Meeting a hydrolase surface of grease and positive charge

The target is an alpha/beta fold hydrolase from Nocardia, and the sequence used here may be a single domain of it. The site sets a mixed chemical problem. One stretch, Arg9 to Ser16, is a strand that alternates bulky, small and charged residues. Around it lie greasy side chains such as Leu20, Phe46, Trp76, Phe189 and Leu211, and among these stand several arginines, including Arg9, Arg14, Arg58 and Arg210. A binder has to cover the grease without leaving the charges unanswered.

Target sequence: PYSAGGPGRWVYARVSHAFLAAPPAPLGGGGLYGAAAGAARPAPDFALGLDVVLPIRRDGTEPALFCIHPSSGISWSYLGFAQVLRPGRPIYALQAPDLSGREPSLRSIEEFADRYVREIRALQPSGPYHLLGWSFGGVIAHAVAARLQADGHRVGLVALLDSDTADVDGSDVEQLTAGAFVNSFGAIFGIRDVPAEATASEAAERIRARLGGLTLVDADMIERLTESYNAAARSRAGYQRPVFDGDLLYFSATVDSSDIVGPDGWRPYATGSVVNHDIEVTHNELTAPHVLPIIARVLDEHLEGQQ

The binder is a minibinder of 77 residues: two helices followed by two strands, with a loop joining the strands.

Starting binder sequence: MTEKEKELDELVDELEEKLKGKKPEDDDEKFFDEVIDLLRKIKKKAKEAGKNAIINLIPDEDPEGGKPSVYIQLYVS

Here is the predicted structure of the unmutated complex.
């Protein structure tokens, strides 16, 4: 309804080949973005929801769960946790700072870890810290956890959703052009055959030709998304993984995980156990709304076991 | 509520029903062509009704991850 002074009407959907998402909690949640900005900082871009800290659920007095973005830099896939994780625990996600257009891309896993430790510590000054990451996000979550420990803080949970430890030679790091990025992103809408050498402006024209005024994505946004993805890919080159002192909780996507090393690849990087849970889904389905409840149940049980 | 606002609500209802009705066996390109058409109609009708329609289409996963997923946000105020 469009009543005067009332909230507008929202439609949310996560759409993929095999399923529809249940609507997540609204991204702007009653001024949550503004509440975190006690200083005279510019207001976040509400329409895009791409601030470094995405507050998923602020309520609760227990130590929070901190979720770290995959290679896209966007943490919207974690929004469904608000409805399936037991109440009493705040939930925050971290998103790549360069997506805002106000910060440069981070260049190494260490830089990601340093930045996210600062954000996490600002939100929760004392431990224990609980960390989760899907795909690339698990690599960062592990690095953040090790850094927090090196700084003398307790870490209670490191959860990895199908994250890979395969070594990366700098010469093997694939970089996407703006055209290639738009071909991948836009395939679901029938956007194909954008030349690899296309500029962000030319790629934006293909999006605009297809979508018209349906998107706020422009050449500048395509450049930021493409560069953020490429920077994440480059950040893995030459990275020396630390050893985390504790257990790792691992979730394996068993349907299509043949290209990754899986939980065994993490054993050298933890002093404790790598506790594996197989989930019969694809890698990209791990954050789907029908899967998050399964993961949440395991997380809740694990965290209660630490009482 | 004006006639234009009522027509806008009906289009948003139609979008919600279409999204709820998606099945795994549906032709994805045809399905999304129809979603895009509805979003265009909603944007146009919102302007005619003096409302603001914010539409975001954002990928939620690595482009190399196989089947891409897209979040669709629509906010009409």
């Amino acid at each position: 309804p469009y009543s005067a002074g009332g909230p507008g009407r929202w439609v949310y959907a996560r759409v993929s080949h095999a399923f529809l998402a249940a609507p997540p909690a609204p991204l702007g949640g009653g001024g949550l973005y503004g509440a975190a900005a006690g200083a005279a900082r510019p207001a976040p871009d509400f329409a895009l929801g791409l601030d470094v800290v995405l507050p998923i659920r602020r309520d609760g007095t227990e130590p929070a769960l901190f979720c770290i973005h995959p290679s896209s830099g966007i943490s919207w896939s974690y929004l469904g946790f608000a409805q399936v994780l037991r109440p009493g625990r705040p939930i925050y996600a971290l998103q790549a700072p360069d997506l805002s257009g106000r910060e440069p891309s981070l260049r190494s896993i260490e830089e990601f870890a340093d930045r996210y430790v600062r954000e996490i510590r600002a939100l929760q000054p004392s431990g224990p810290y609980h960390l989760l990451g899907w795909s690339f996000g698990g690599v960062i979550a592990h690095a953040v956890a090790a850094r927090l420990q090196a700084d003398g803080h307790r870490v209670g949970l490191v959860a990895l959703l199908d994250s890979d430890t395969a070594d990366v030679d700098g010469s093997d790091v694939e970089q996407l052009t703006a055209g290639a990025f738009v071909n991948s992103f836009g395939a679901i809408f029938g956007i194909r055959d954008v030349p690899a050498e296309a500029t962000a402006s030319e790629a934006a024209e293909r999006i605009r030709a297809r979508l018209g005024g349906l998107t706020l994505v422009d050449a500048d946004m395509i450049e930021r998304l493409t560069e953020s993805y490429n920077a994440a890919a480059r950040s893995r080159a030459g990275y020396q993984r630390p050893v985390f002192d504790g257990d790792l909780l691992y979730f394996s996507a068993t349907v299509d995980s043949s290209d990754i090393v899986g939980p065994d690849g993490w054993r050298p990087y933890a002093t404790g156990s790598v506790v594996n849970h197989d989930i019969e889904v694809t890698h990209n389905e791990l954050t789907a709304p029908h899967v998050l409840p399964i993961i949440a149940r395991v997380l809740d049980e694990h965290l209660e076991g630490q009482q | 509520m004006t006639e234009k606002e009522k027509e806008l609500d009906e289009l948003v209802d139609e979008l919600e029903e279409k999204l709820k009705g998606k099945k795994p066996e549906d032709d994805d390109e045809k399905f999304f062509d129809e979603v895009i058409d509805l979003l265009r109609k909603i944007k146009k009708k919102a302007k005619e009704a003096g409302k603001n329609a914010i539409i975001n289409l954002i990928p939620d996963e690595d482009p190399e991850g196989g089947k891409p997923s897209v979040y669709i946000q629509l906010y009409v105020s």

Every structure and every verdict below is a model's opinion of the interface, computed and never measured at the bench. For the starting design, the model settles on no dependable placement against the target, so what its residues touch cannot be said. It serves as the first reference, and each step is compared with the reference of the moment.

The first step combines D62F + P63G + V70F. Binder residues 62 and 63 sit in the loop between the strands, and 70 lies in the second strand. The substitutions replace a charge with an aromatic ring, a rigid residue with a flexible one, and a small greasy side chain with a larger one. Predicted binding is unchanged, and the reference stays. The variant has no trustworthy placement either, so the contacts offer no explanation.

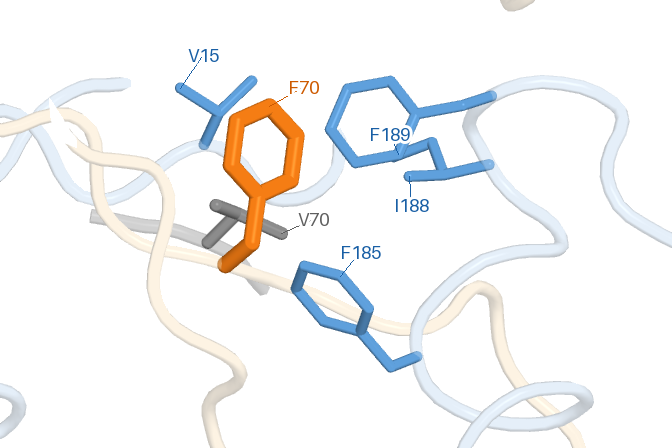
V70F on the binder, with the old side chain in gray, the new one in orange and target residues Val15, Phe185, Ile188 and Phe189 in blue. Dashes in these pictures mark polar contacts in a single prediction; a bond that most other predictions lack is treated as absent in the text.

The next step is E16D, in the binder's first helix. Both side chains are acidic, but aspartate is shorter by one carbon. The variant is a poorer predicted binder, and Glu16 is kept. No contacts can be read before or after; the shorter reach of the acid is a possible cause.

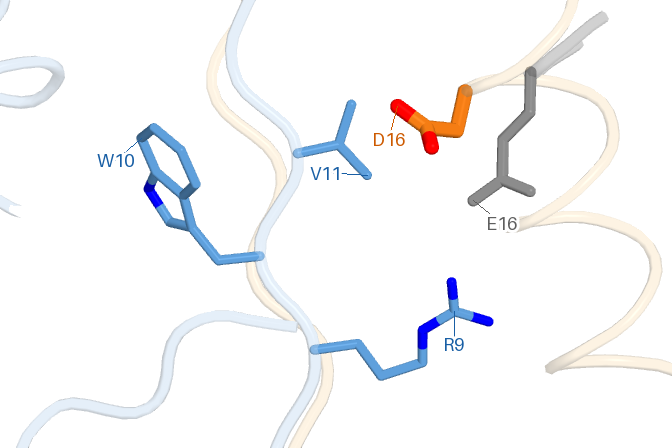
E16D on the binder, shown with target residues Arg9, Trp10 and Val11.

N56I + L74F follows, with one substitution in each strand. Asn56 gives up a polar side chain for a greasy one, while Leu74 becomes aromatic. In silico, the pair performs on a par with the reference, which is retained. Without a reliable placement, it is unclear whether the two have no effect or cancel out.

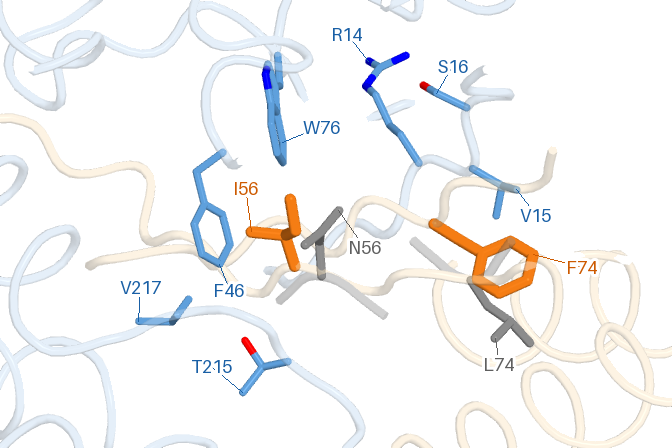
N56I and L74F on the binder, shown with target residues Arg14, Val15, Ser16, Phe46, Trp76, Thr215 and Val217.

In I58D, a greasy residue of the first strand becomes a negatively charged one. This variant is expected to be a weaker binder, and Ile58 remains. The interface still cannot be read, but a charge is costly to bury, which may be the reason if this position faces the target's grease.

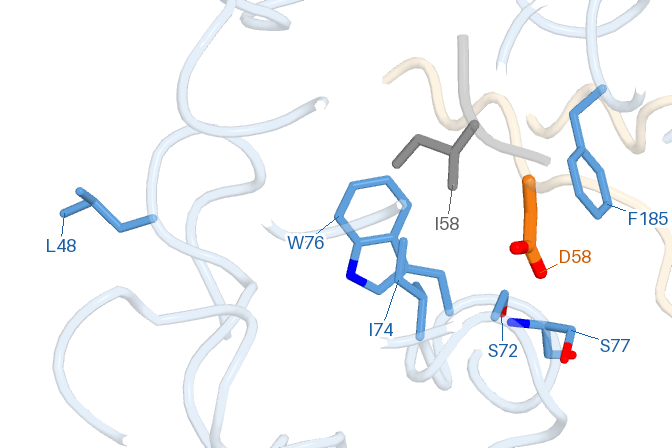
I58D on the binder, shown with target residues Leu48, Ser72, Ile74, Trp76, Ser77 and Phe185.

R40W + G65T joins a change in the second helix, from a long charged side chain to a broad aromatic one, with a change in the loop, from glycine to a bulkier polar residue. The pair underperforms in silico, so the reference stands. No contacts are available to say which substitution matters.

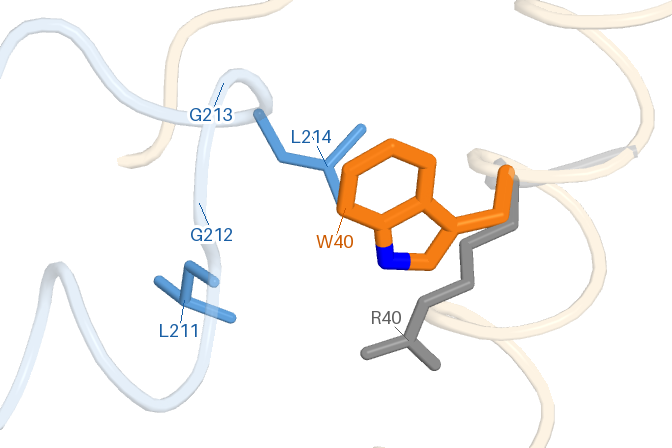
R40W on the binder, with the old binder laid onto the new pose, and target residues Leu211, Gly212, Gly213 and Leu214.

L19Y + L57A + L74R alters three leucines: one in the first helix, one in the first strand and one in the second. They become a tyrosine, a much smaller alanine and a charged arginine. Predicted binding is reduced, and all three leucines stay. Lost greasy surface at 57 and 74 is a plausible cause, though the substitutions were not separated.

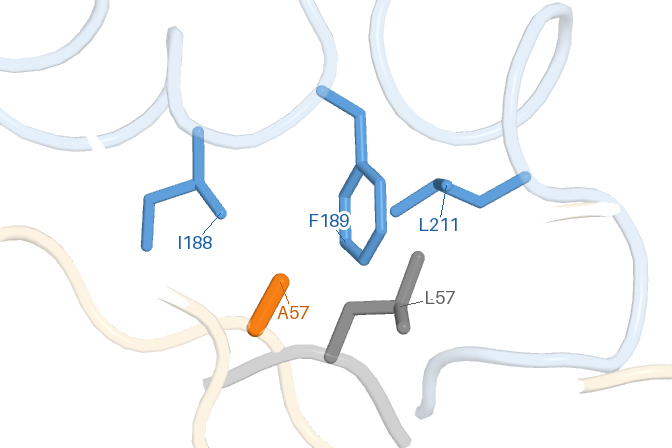
L57A on the binder, shown with target residues Ile188, Phe189 and Leu211.

V12I + I55V + D62R makes two small exchanges between greasy residues, in the first helix and first strand, and reverses a charge in the loop. The combination is a better predicted binder and becomes the reference. Contacts can now be read: Ile12 lies against the target's Arg9, Val55 against Leu214 and Arg62 against Ser184. These are modest and do not explain the gain, which belongs to the three together.

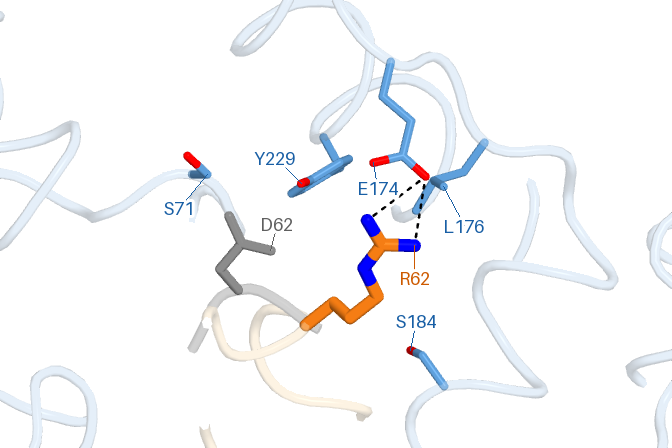
D62R on the binder, shown with target residues Ser71, Glu174, Leu176, Ser184 and Tyr229.

The next step is E5L + D28R + P59F. In the reference, Glu5 of the first helix touches the target's Tyr2, Asp28 of the second helix touches His17, and Pro59 of the first strand rests against Phe181, Phe185 and Leu225. The triple variant is expected to be a weaker binder and is not carried forward. Its contacts can no longer be assigned. Two acids are lost opposite a target rich in arginine, which may contribute, but no single substitution can be blamed.

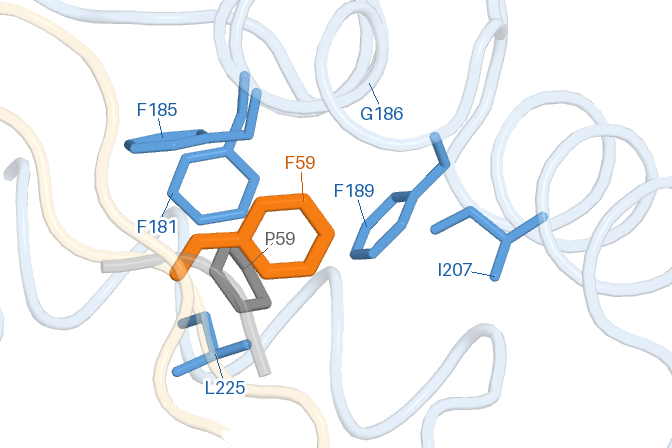
P59F on the binder, shown with target residues Phe181, Phe185, Gly186, Phe189, Ile207 and Leu225.

D13E + F32L + L57Q touches both helices and the first strand. Asp13 forms a salt bridge with the target's Arg9, Phe32 covers Ile188 and Phe189, and Leu57 covers Phe189 and Leu211. The variant is a far poorer predicted binder, and the reference holds. None of the three contacts survives with any confidence. Placing a polar glutamine amid grease is a likely part of the problem, though its share is unknown.

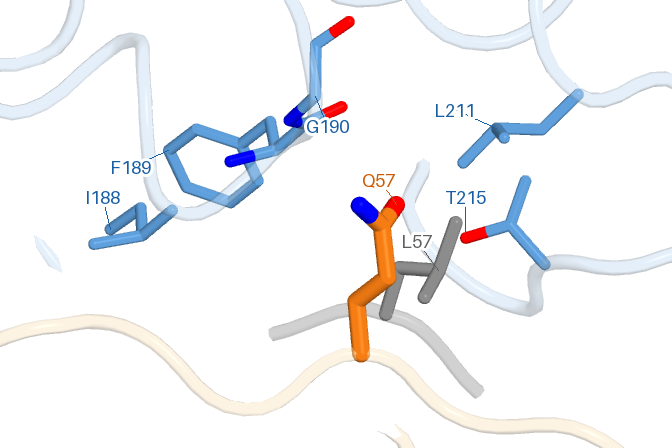
L57Q on the binder, shown with target residues Ile188, Phe189, Gly190, Leu211 and Thr215.

E61I + V70Y + Y75E changes the loop and the second strand. The side chain of Glu61 hydrogen-bonds to the backbone of the target's Ser71. Val70 pairs backbone to backbone with Val15 and covers Ile188 and Phe189. Tyr75 bonds through its side chain to the backbone of Pro7 and lies on Gly8 and Trp10. The combination outperforms the reference in silico and replaces it. Ile61 now meets Leu176, Phe181 and Tyr229; Tyr70 keeps the backbone pairing and touches Val15 and Phe189; Glu75 touches Trp10 and Tyr12, with a hydrogen bond to the latter. Elsewhere, Leu57 gains backbone bonds to Leu214 and Thr215 but leaves Phe189. Greasy Ile61 suits its new neighbors better than an acid would, a partial explanation at most.

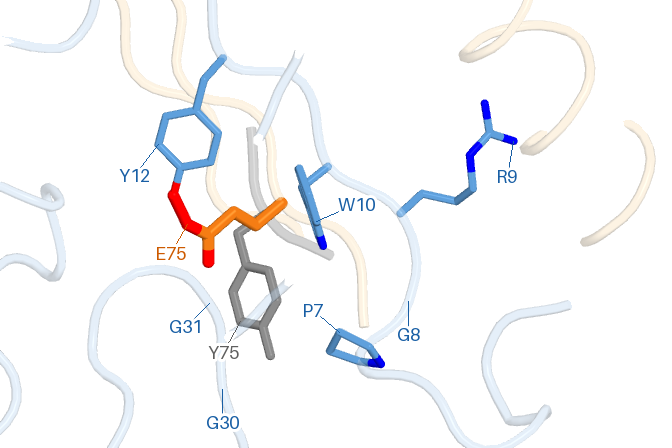
Y75E on the binder, shown with target residues Pro7, Gly8, Arg9, Trp10, Tyr12, Gly30 and Gly31.

D60E lengthens an acid at the end of the first strand, where Asp60 forms a salt bridge with the target's Arg14. Predicted binding is unchanged, and Asp60 stays in the reference. Glu60 keeps the salt bridge and also lies along Arg14. The shared negative charge probably matters more here than the length.

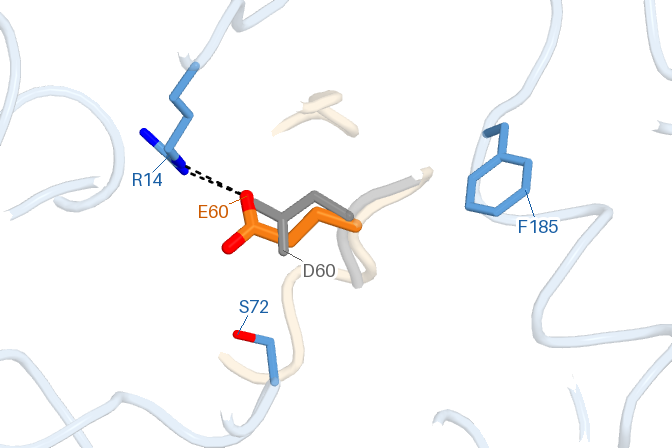
D60E on the binder, shown with target residues Arg14, Ser72 and Phe185.

Y70R returns to the second strand. Tyr70 pairs through its backbone with the target's Val15, and its ring rests on Val15 and Phe189. With arginine, the design is expected to be a much weaker binder, and Tyr70 is retained. No contact of Arg70 can be placed reliably. As the only substitution, it carries the whole loss; a positive charge probably fits poorly beside valine and phenylalanine.

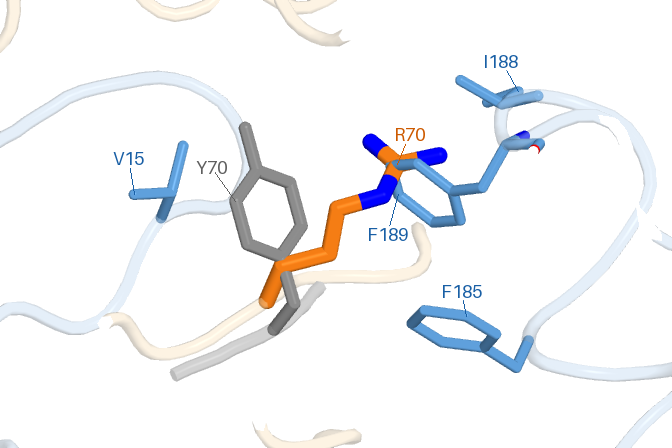
Y70R on the binder, with the variant laid onto the earlier design's pose, and target residues Val15, Phe185, Ile188 and Phe189.

I61Y exchanges the loop's isoleucine, which touches the target's Leu176, Phe181 and Tyr229, for a larger aromatic residue. Predicted binding is improved, and Tyr61 enters the reference. The whole binder shifts: Tyr61 now meets Ala187 and Gly190, Leu19 reaches Ala13, and Phe32 moves from Phe189 and Leu211 to Val15 and His17. Asp33 loses a salt bridge with Arg210. The gain belongs to this one substitution, but it seems to come through the new placement more than through the tyrosine's own few contacts.

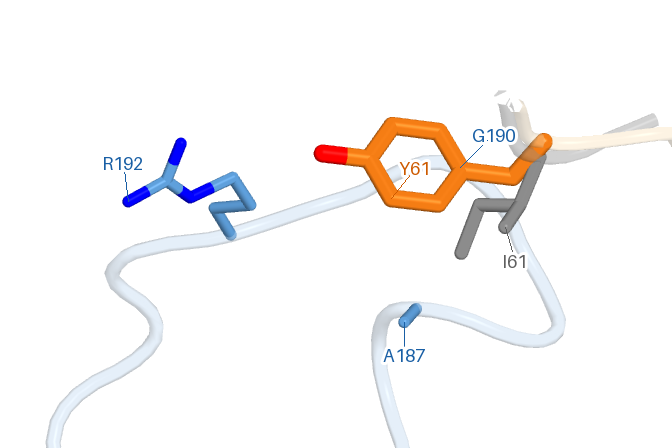
I61Y on the binder, with the old binder laid onto the new pose, and target residues Ala187, Gly190 and Arg192.

K67Q + I72Y pairs a loop position with one in the second strand. Lys67 has no lasting contact with the target, while Ile72 pairs backbone to backbone with Ala13 and covers Val15. The double variant is a better predicted binder and becomes the reference. Gln67 only grazes Arg14 and Ser16. Tyr72 keeps the pairing and the contact with Val15, and adds His17, both by touch and by hydrogen bond. Lys22 also gains a side-chain bond to the backbone of Ser16. A tyrosine can offer both a ring and a hydroxyl, so Tyr72 is the likelier contributor, though the two were not tested apart.

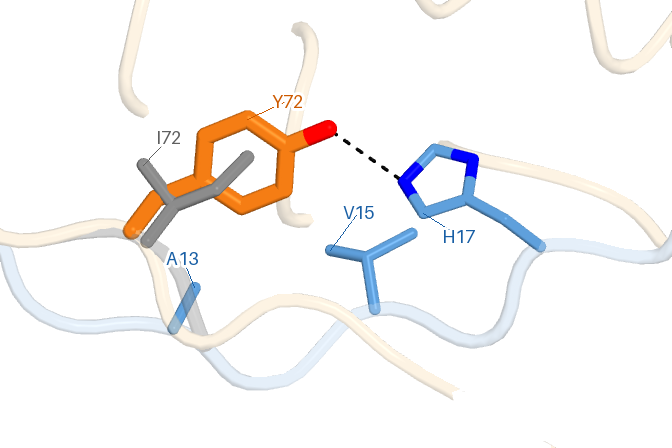
I72Y on the binder, shown with target residues Ala13, Val15 and His17.

L57I + Y61I + P68K spans the first strand and the loop. Leu57 now covers the target's Phe46 and pairs through its backbone with Ala47. Tyr61 touches Leu20, Phe189, Gly190 and Arg210, and its side chain bonds to the backbone of Arg210. Pro68 pairs through its backbone with His17 and covers Leu20 and Ala21. The triple variant is a far poorer predicted binder, and the reference stands. The binder shifts again: Ile57 has only a marginal contact with Leu48, and Ile61 meets Leu211 alone. Lys68 keeps the backbone bond and gains one from its side chain to the backbone of Arg210, but brings its positive charge close to that arginine. Repulsion there may contribute, among three changes that cannot be separated.

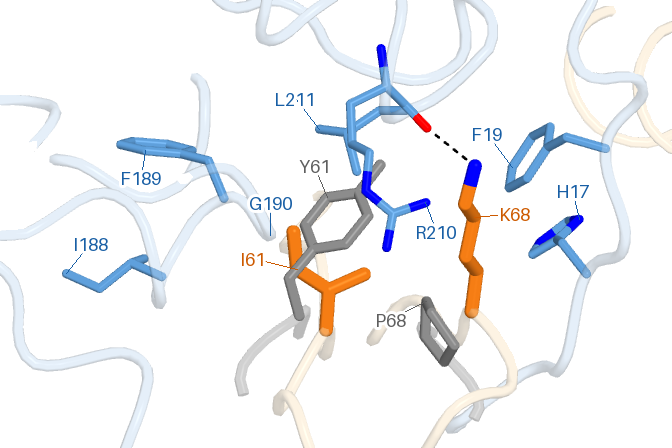
P68K and Y61I on the binder, shown with target residues His17, Phe19, Ile188, Phe189, Gly190, Arg210 and Leu211.

The best design overall is therefore the one that gained K67Q + I72Y. It differs from the start by V12I, I55V, E61Y, D62R, K67Q, V70Y, I72Y and Y75E, is expected to be a far stronger binder, and has a confidently predicted interface.

Best binder sequence: MTEKEKELDELIDELEEKLKGKKPEDDDEKFFDEVIDLLRKIKKKAKEAGKNAIVNLIPDYRPEGGQPSYYYQLEVS

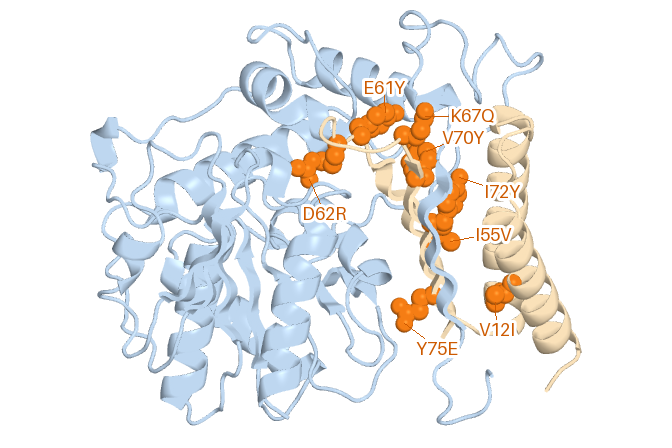
The whole final complex, with the target in pale blue, the binder in pale orange and the side chains that differ from the start as orange spheres.

What this target wants, as far as the predictions favor anything, begins with the binder's second strand. Its residues 68, 70, 72, 74 and 76 pair through their backbones with the target's His17, Val15, Ala13, Val11 and Arg9. Tyrosine is favored at 70 and 72, where a ring can cover mixed surroundings; arginine at 70 is strongly disfavored. In the loop, position 61 favors tyrosine over isoleucine.

The first strand calls for greasy side chains at 57 and 58, beside Phe46 and Trp76. Aspartate at 58 is disfavored on its own; alanine, glutamine and isoleucine at 57 appear only in losing combinations, so leucine is the cautious choice.

Acids answer the arginines: Asp9, Asp13 and Glu16 face Arg9, Asp60 faces Arg14, Asp33 faces Arg41 and Glu75 faces Arg58. Length seems to matter at 16, where aspartate does worse, but not at 60, where either acid serves. The things to avoid are charge set into the greasy patches and, more tentatively, a lysine at 68 near Arg210.